Client: How does a binder hold a site that offers so few side chains to hydrogen-bond with? The target is a 4-fold beta flower domain-containing protein, and the binder is a helical minibinder.

Target sequence: MKMEPIYDQNGRTVGWLKEDVVYYIDGSPCTFIRNGNIFNYEGDYLGRLNRGFFRDKDGNAVAFMRGATGGPIPPISEVSPVPPIPAIPTIPPIPAVPPVPPIPSLNWSNISWEEFLKGGF

Starting design: SIYELYKETYDLFVKLGFPKSAEKLAKYFKDIMKKYEESEDDELKNMYYDDAYDTLQVLYDLLKKLQ

Predicted structure:
Amino acid sequence: MKMEPIYDQNGRTVGWLKEDVVYYIDGSPCTFIRNGNIFNYEGDYLGRLNRGFFRDKDGNAVAFMRGATGGPIPPISEVSPVPPIPAIPTIPPIPAVPPVPPIPSLNWSNISWEEFLKGGF
Amino acid sequence: SIYELYKETYDLFVKLGFPKSAEKLAKYFKDIMKKYEESEDDELKNMYYDDAYDTLQVLYDLLKKLQ
Repeated sequence: MKMEPIYDQNGRTVGWLKEDVVYYIDGSPCTFIRNGNIFNYEGDYLGRLNRGFFRDKDGNAVAFMRGATGGPIPPISEVSPVPPIPAIPTIPPIPAVPPVPPIPSLNWSNISWEEFLKGGF
Repeated sequence: SIYELYKETYDLFVKLGFPKSAEKLAKYFKDIMKKYEESEDDELKNMYYDDAYDTLQVLYDLLKKLQ
């Protein structure tokens, strides 16, 4: 699998997804995904990946991938830069038990991608 | 079975010198299987089971590589 771009609500590339790992723009790993649940490398739950939308704990979209459905209308995406060679992720921690999934909304989140990665308020 | 996968993963953490991780895994497994058993909605039950299995499988595979 190759690194696929992740876009913010303005259509700018903010990171990459390869398999079950999300990477910062520089190619360092930042989260891992289990059955749609997104965790940081401390094992904290951040939100969900659903139908190409990265969603905060309230179900609002923070970012999207090409072809995303079931959320806000995505903007035109920039032409993404060449993806970096991904760094090898550390062994992931045992994650938190995830909460009941929130209902996916049609709204953009008030949280930036950077705020989502820090704890997903 | 998920119980066999749990037991083998737990035992690998202990064998490789990570007993605190084994304790955390035990708490995680107990908590998520309780949510599985208590859920009345079939989709939620399937979600908790699949979450647990995927988590265990990934950890098991990584620990086997370290062995």

Consultant: The target's loop from Ile91 to Pro101 is rich in proline and largely nonpolar, so it offers hydrocarbon surface and backbone groups. Beside it lies a polar patch of Arg34, Asn35 and Asn37. All structures and outcomes here come from computation, not experiment.

Client: Trial 1 changes the binder's leucine 25 to glutamate, leucine 62 to glutamate and leucine 66 to arginine. Leu25 rests on target Ile94, Leu62 on Ile91 and Pro92, and Leu66 grazes Ile91. Which way does binding move?

Consultant: Far downward, by prediction, with no reliable pose. Burying charges against a nonpolar loop is probably costly.

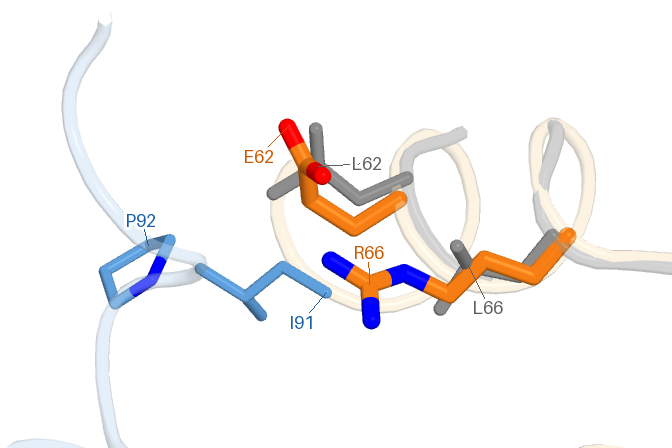
Leucine 62 to glutamate and leucine 66 to arginine near target Ile91 and Pro92, with old side chains gray, new ones orange and target residues blue. These views use one predicted model apiece and draw its polar contacts as dashes; the text goes by what most predictions agree on, which may be fewer bonds.

Client: Trial 2 takes valine 14 to isoleucine, lysine 24 to serine and valine 58 to serine. Val14 has no steady contact, Lys24 brushes target Ile94, and Val58 leans on Arg34. Does the binder hold more firmly?

Consultant: No, much less firmly in the model, which cannot place it confidently. Serine may offer too little surface to the arginine's hydrocarbon stem.

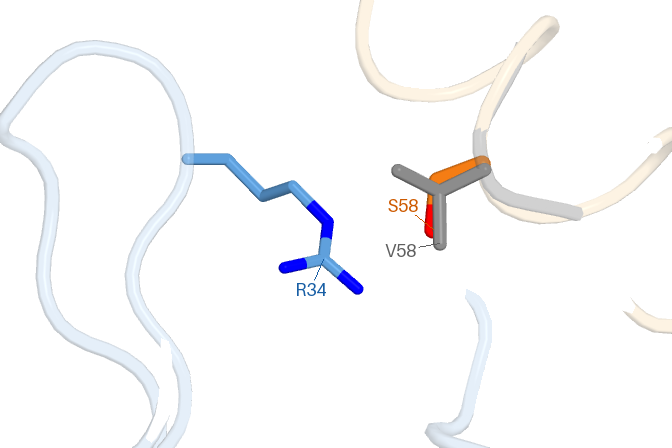
Valine 58 to serine beside target Arg34.

Client: Trial 3 is phenylalanine 13 to aspartate and lysine 24 to arginine. Phe13 has no lasting target contact, and Lys24 skims Ile94. Could this cost some grip?

Consultant: Yes, the predicted grip loosens greatly and the pose becomes uncertain. The contacts don't explain it, though Phe13 may support the binder's fold.

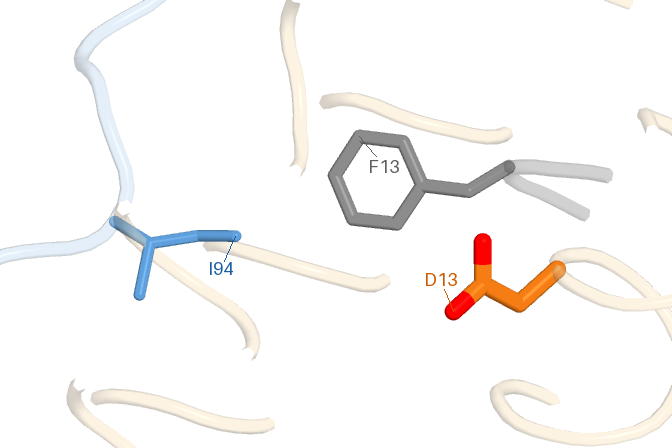
Phenylalanine 13 to aspartate near target Ile94.

Client: Trial 4 makes isoleucine 32 to alanine, leucine 44 to glycine and valine 58 to threonine. The old residues cover target Val97, Val100 and Arg34, respectively. Is binding unaffected?

Consultant: No, computed binding drops steeply, without a dependable pose. Smaller side chains probably leave the target's valines uncovered, and glycine can destabilize a helix.

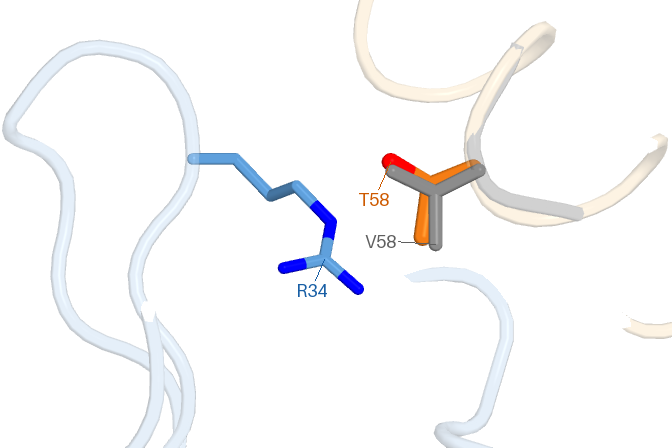
Valine 58 to threonine next to target Arg34.

Client: Trial 5 combines tyrosine 28 to methionine, aspartate 51 to asparagine and valine 58 to glutamate. Tyr28 spans target Ile94, Pro95 and Val97, Asp51 hydrogen-bonds to Asn35 and Asn37, and Val58 meets Arg34. Where does binding go?

Consultant: Most likely far down, with no convincing modelled complex. Rings stack well on proline, so losing the tyrosine may matter. Any attraction between glutamate and Arg34 appears insufficient to compensate.

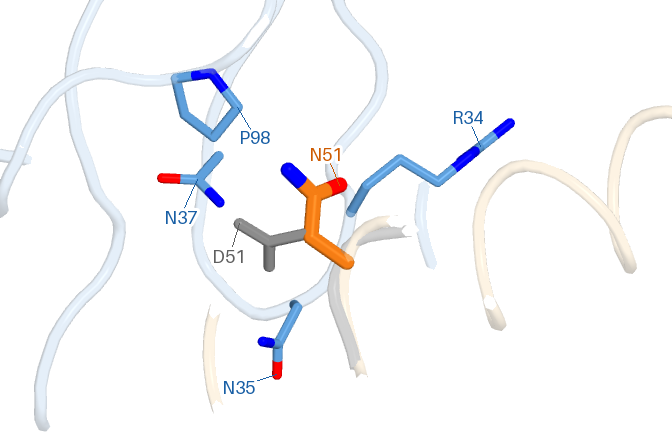
Aspartate 51 to asparagine among target Arg34, Asn35, Asn37 and Pro98.

Client: Trial 6 has isoleucine 32 to serine, aspartate 50 to tyrosine and valine 58 to phenylalanine. These positions touch target Val97, Asn35 and Arg34, respectively. Is the hold firmer?

Consultant: No, it is predicted to be far weaker, and the placement is unreliable. Serine is a poor partner for valine, and the new rings may crowd the polar patch.

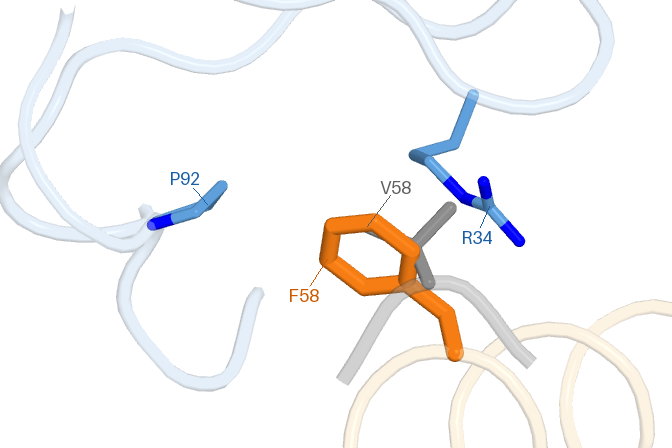
Valine 58 to phenylalanine with target Arg34 and Pro92.

Client: Trial 7 brings phenylalanine 13 to tyrosine, aspartate 54 to tyrosine and valine 58 to isoleucine. Phe13 makes no steady contact, Asp54 hydrogen-bonds to the backbone of target Asn35, and Val58 adjoins Arg34. Might the grip suffer?

Consultant: Yes, severely in the prediction, which settles on no pose. A bulky tyrosine probably cannot reproduce the short aspartate's hydrogen bond.

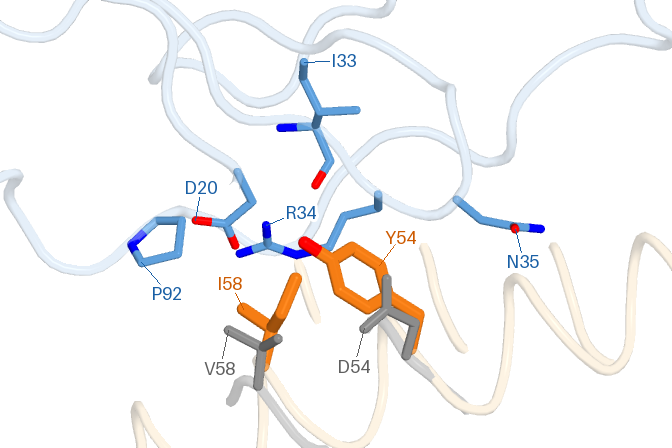
Valine 58 to isoleucine and aspartate 54 to tyrosine near target Arg34 and Asn35.

Client: Trial 8 is leucine 44 to alanine, tyrosine 48 to phenylalanine and leucine 62 to glutamine. Leu44 covers target Val100, Tyr48 grazes Pro98, Pro99 and Val100, and Leu62 covers Ile91 and Pro92. Does binding stay the same?

Consultant: No, predicted binding falls a long way. Phe48 takes over Val100 as Ala44 lets go, and the binder's Leu59 gains Ile94, while Gln62 keeps only Pro92. The new packing seems not to repay the loss of the leucines.

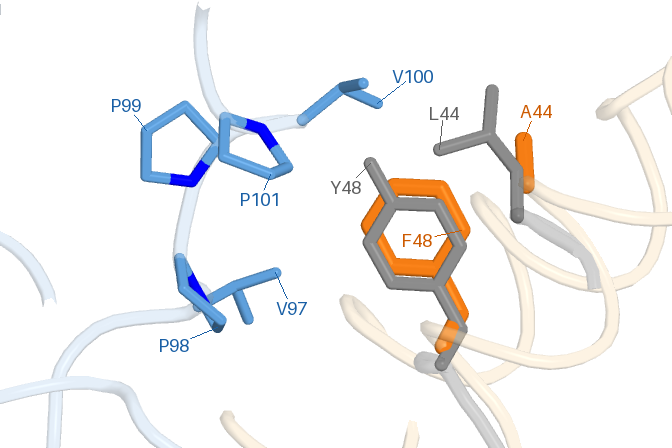
Tyrosine 48 to phenylalanine and leucine 44 to alanine along target Val97 to Pro101.

Client: Suppose trial 9 gives the running best valine 58 to threonine and leucine 59 to tyrosine. Val58 sits on target Arg34, and Leu59 just reaches Pro92 and Ile94. Which direction then?

Consultant: Downward, the model says. Tyr59 lies on Pro93 and Ile94 and hydrogen-bonds to the backbone of Pro92 and Ile94, while the binder's Tyr48 packs and hydrogen-bonds at Pro98. But Thr58 hardly meets Arg34, and the binder's Leu62 loses Pro92. Those losses, or the cost of burying hydroxyls, may outweigh the gains.

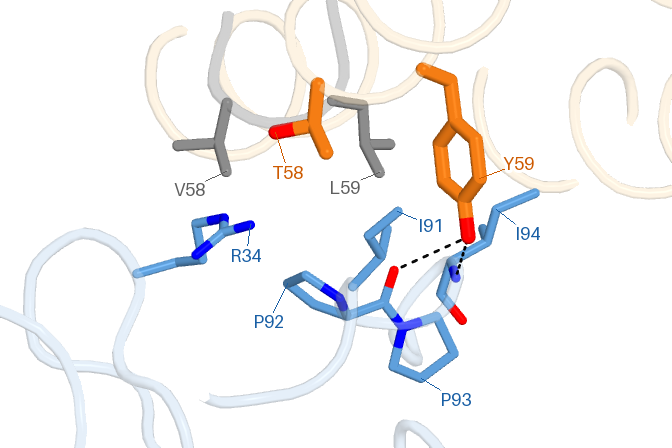
Leucine 59 to tyrosine and valine 58 to threonine by target Arg34 and Ile91 to Ile94.

Client: Trial 10 pairs tyrosine 28 to glutamate with leucine 66 to lysine. Tyr28 lies across target Ile94, Pro95 and Val97, and Leu66 brushes Ile91. Would the binder hold tighter?

Consultant: No, far more loosely by prediction, with no trustworthy pose. A carboxylate probably cannot replace a broad ring on this greasy stretch.

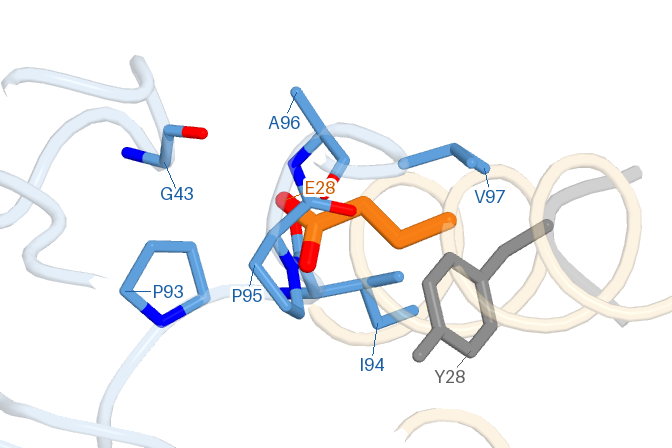
Tyrosine 28 to glutamate facing target Pro93 to Val97.

Client: Trial 11 makes isoleucine 32 to leucine, lysine 35 to glutamate and leucine 66 to histidine. Ile32 presses on target Val97, Lys35 skims it, and Leu66 skims Ile91. Could grip be lost?

Consultant: Yes, much of the computed grip goes, along with a clear pose. Leucine stays nonpolar, so shape may matter at 32, though the histidine could also be responsible.

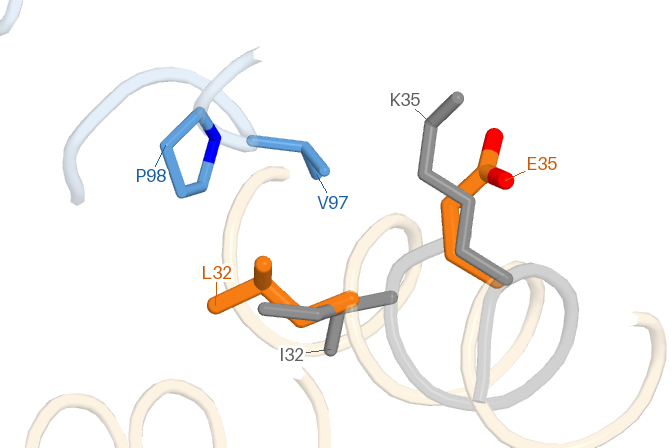
Isoleucine 32 to leucine and lysine 35 to glutamate near target Val97 and Pro98.

Client: Trial 12 is phenylalanine 13 to tyrosine, leucine 25 to tyrosine and tyrosine 28 to phenylalanine. Phe13 lacks a steady contact, Leu25 meets target Ile94, and Tyr28 meets Ile94, Pro95 and Val97. Is binding left as it was?

Consultant: No, predicted binding drops sharply and the placement is doubtful. Keeping a ring at 28 is not enough here, and tyrosine at 25 may overfill the space by Ile94.

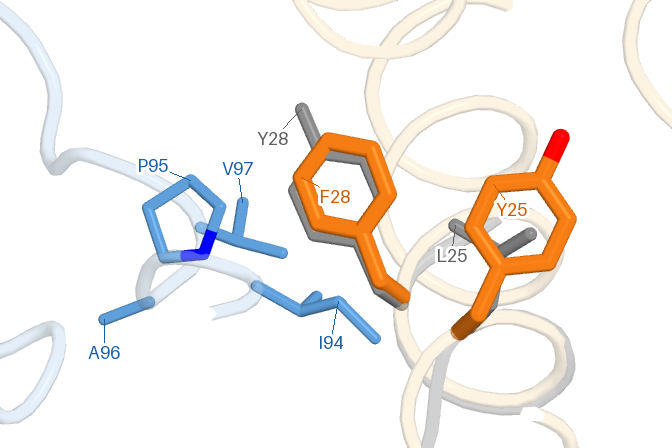
Tyrosine 28 to phenylalanine and leucine 25 to tyrosine beside target Ile94 to Val97.

Client: Trial 13 tries tyrosine 28 to glutamine and lysine 35 to isoleucine. Tyr28 covers target Ile94, Pro95 and Val97, and Lys35 grazes Val97. Up or down?

Consultant: Far down, in a prediction with no settled complex. Extra hydrocarbon at the edge seems unable to make up for the missing tyrosine.

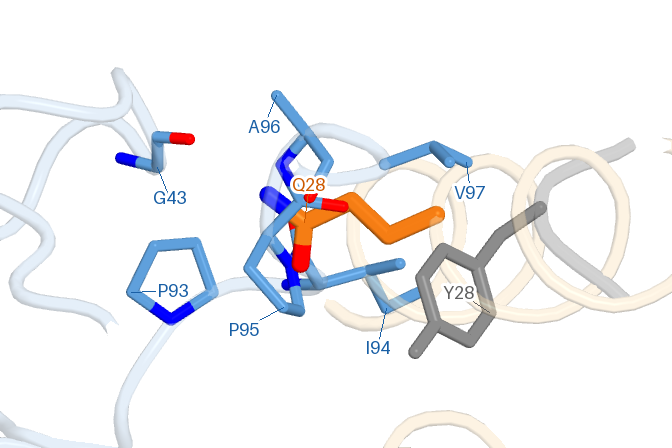
Tyrosine 28 to glutamine opposite target Pro93 to Val97.

Client: Trial 14 has aspartate 31 to glutamate and leucine 62 to asparagine. Asp31 brushes target Val97, and Leu62 rests on Ile91 and Pro92. Does that firm up the hold?

Consultant: No, the modelled hold is much weaker and its geometry uncertain. I suspect the asparagine, since every variant with a polar residue at 62 fares poorly.

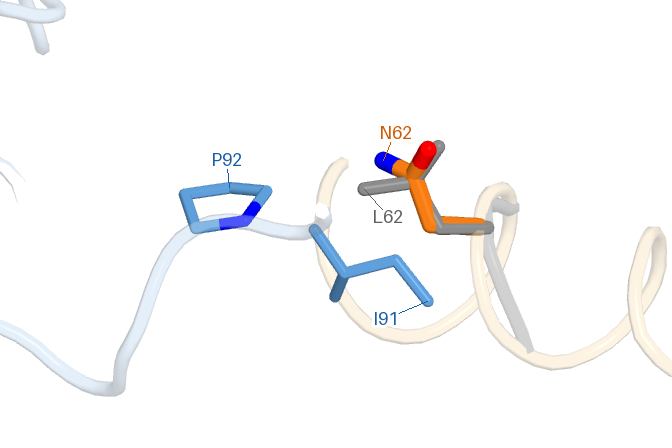
Leucine 62 to asparagine near target Ile91 and Pro92.

Client: Trial 15 is serine 21 to alanine and isoleucine 32 to alanine. Ser21 just reaches target Ile94, and Ile32 sits against Val97. Could the grip loosen?

Consultant: Yes, greatly by prediction, leaving no credible pose. Alanine at 32 is probably too short to cover Val97.

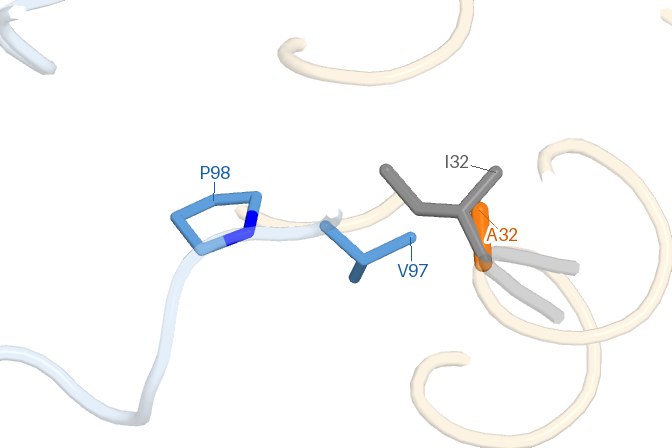
Isoleucine 32 to alanine beside target Val97 and Pro98.

Client: Trial 16 makes aspartate 51 to isoleucine and leucine 59 to phenylalanine. Asp51 hydrogen-bonds to target Asn35 and Asn37, and Leu59 grazes Pro92 and Ile94. Is binding unchanged?

Consultant: No, predicted binding rises, and this becomes the running best. Ile51 nestles against Arg34, Asn35 and Pro98, and Phe59 against Pro93 and Ile94. The binder's Met47 gains Asn35 and its Tyr48 packs and hydrogen-bonds at Pro98, while Val58 loses Arg34 and Leu62 loses Pro92. More buried nonpolar surface is a plausible reason, but neither mutation is tested alone.

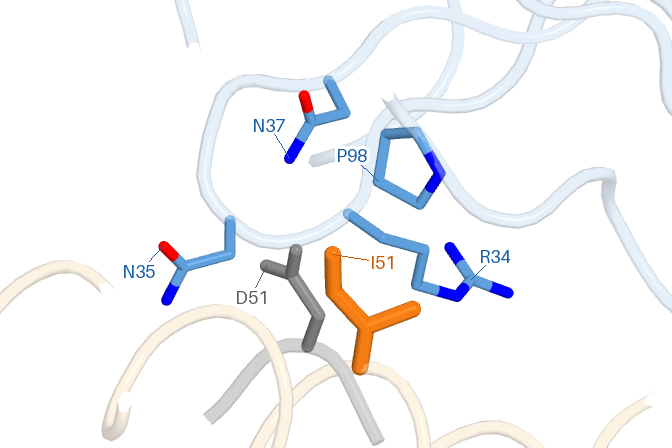
Aspartate 51 to isoleucine among target Arg34, Asn35, Asn37 and Pro98.

Client: In trial 17, that design acquires methionine 47 to glutamate and aspartate 50 to serine. Met47 touches target Asn35 and Pro101, and Asp50 skims Asn35. Which way does binding shift?

Consultant: Downward, by prediction, so neither mutation is kept. Glu47 hydrogen-bonds to target Asn37 and forms a salt bridge with Arg48, while Ser50 still skims Asn35. The binder's Ile51 trades Asn35 for Phe39, Asp54 and Val58 regain their original partners, and Leu62 loses Ile91. Polar links must compete with water and may not repay the lost packing.

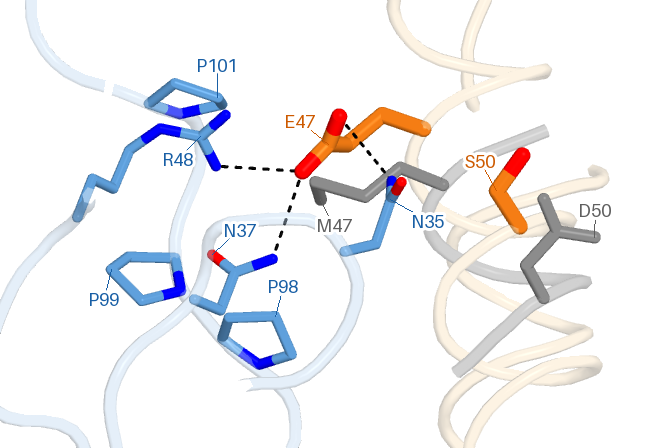
Methionine 47 to glutamate and aspartate 50 to serine near target Asn35, Asn37, Arg48 and Pro101.

Client: Trial 18 gives the running best serine 21 to histidine, lysine 35 to glutamate and isoleucine 51 to aspartate. Ser21 brushes target Ile94, Lys35 brushes Val97, and Ile51 contacts Arg34, Asn35 and Pro98. Does the binder hold more firmly?

Consultant: Yes, more firmly in the model, and all three are carried forward. His21 fits against Ile91 and Ile94 and hydrogen-bonds to the backbone of Pro92. The binder's Phe13 and Lys24 now meet Ile94, and its Phe18 meets Ile91. Asp51 hydrogen-bonds to Asn35 again and Glu35 only grazes Val97, while Met47 leaves Asn35 and Tyr48 leaves Pro98. Closer enclosure of the target's isoleucines may explain the gain, though no mutation is isolated.

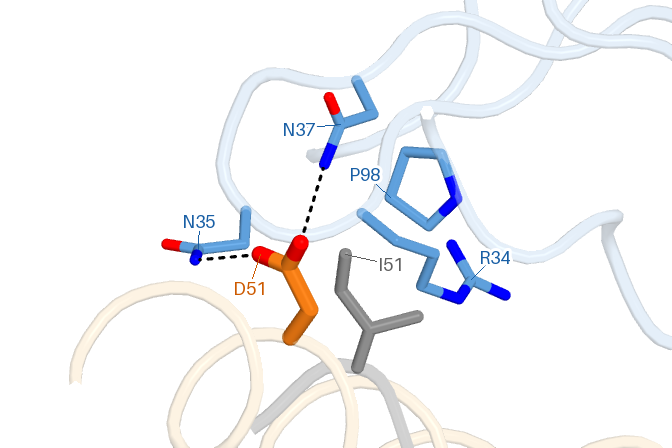
Isoleucine 51 to aspartate with target Arg34, Asn35, Asn37 and Pro98.

Client: Which design is best overall?

Consultant: The one from trial 18, predicted to bind far better than the start, with a confident interface. Its net mutations are serine 21 to histidine, lysine 35 to glutamate and leucine 59 to phenylalanine.

Final design: SIYELYKETYDLFVKLGFPKHAEKLAKYFKDIMKEYEESEDDELKNMYYDDAYDTLQVFYDLLKKLQ

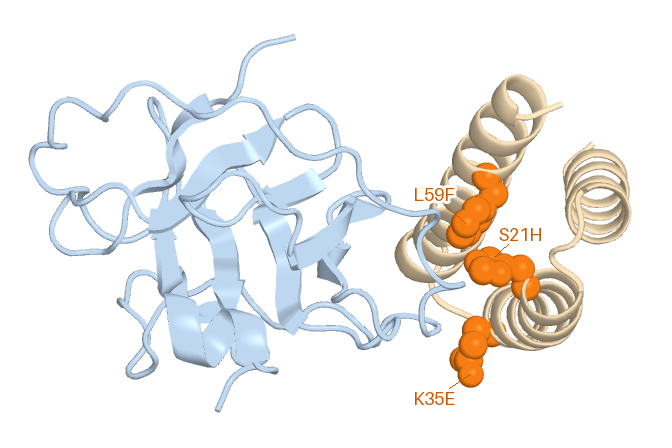
The whole final complex, with the target pale blue, the binder pale orange and side chains that differ from the start as orange spheres.

Client: So what does this target want from a binder?

Consultant: The predictions favor a fitted, mostly nonpolar cradle for its proline-rich loop. The binder's Phe13, Phe18, His21, Lys24, Leu25 and Leu66 surround target Ile91 and Ile94. Rings suit the middle, with Phe59 on Pro92, Ile94 and Pro95, and Tyr28 along Ile94 to Val97. Thr55 adds to the cover on Pro95, while Ile32, Leu44 and Met47 cover Val97, Val100 and Pro101, respectively.

At the polar patch, they favor compact side chains: Asp51 and Asp54 hydrogen-bonding to target Asn35, and Val58 against Arg34. Isoleucine also appears workable at 51.

They disfavor charged or polar replacements at binder positions 25, 28 and 62, smaller side chains at 32 and 44, and trading Met47's packing for a salt bridge. Every trial changes several residues, so these preferences for single positions remain inferences.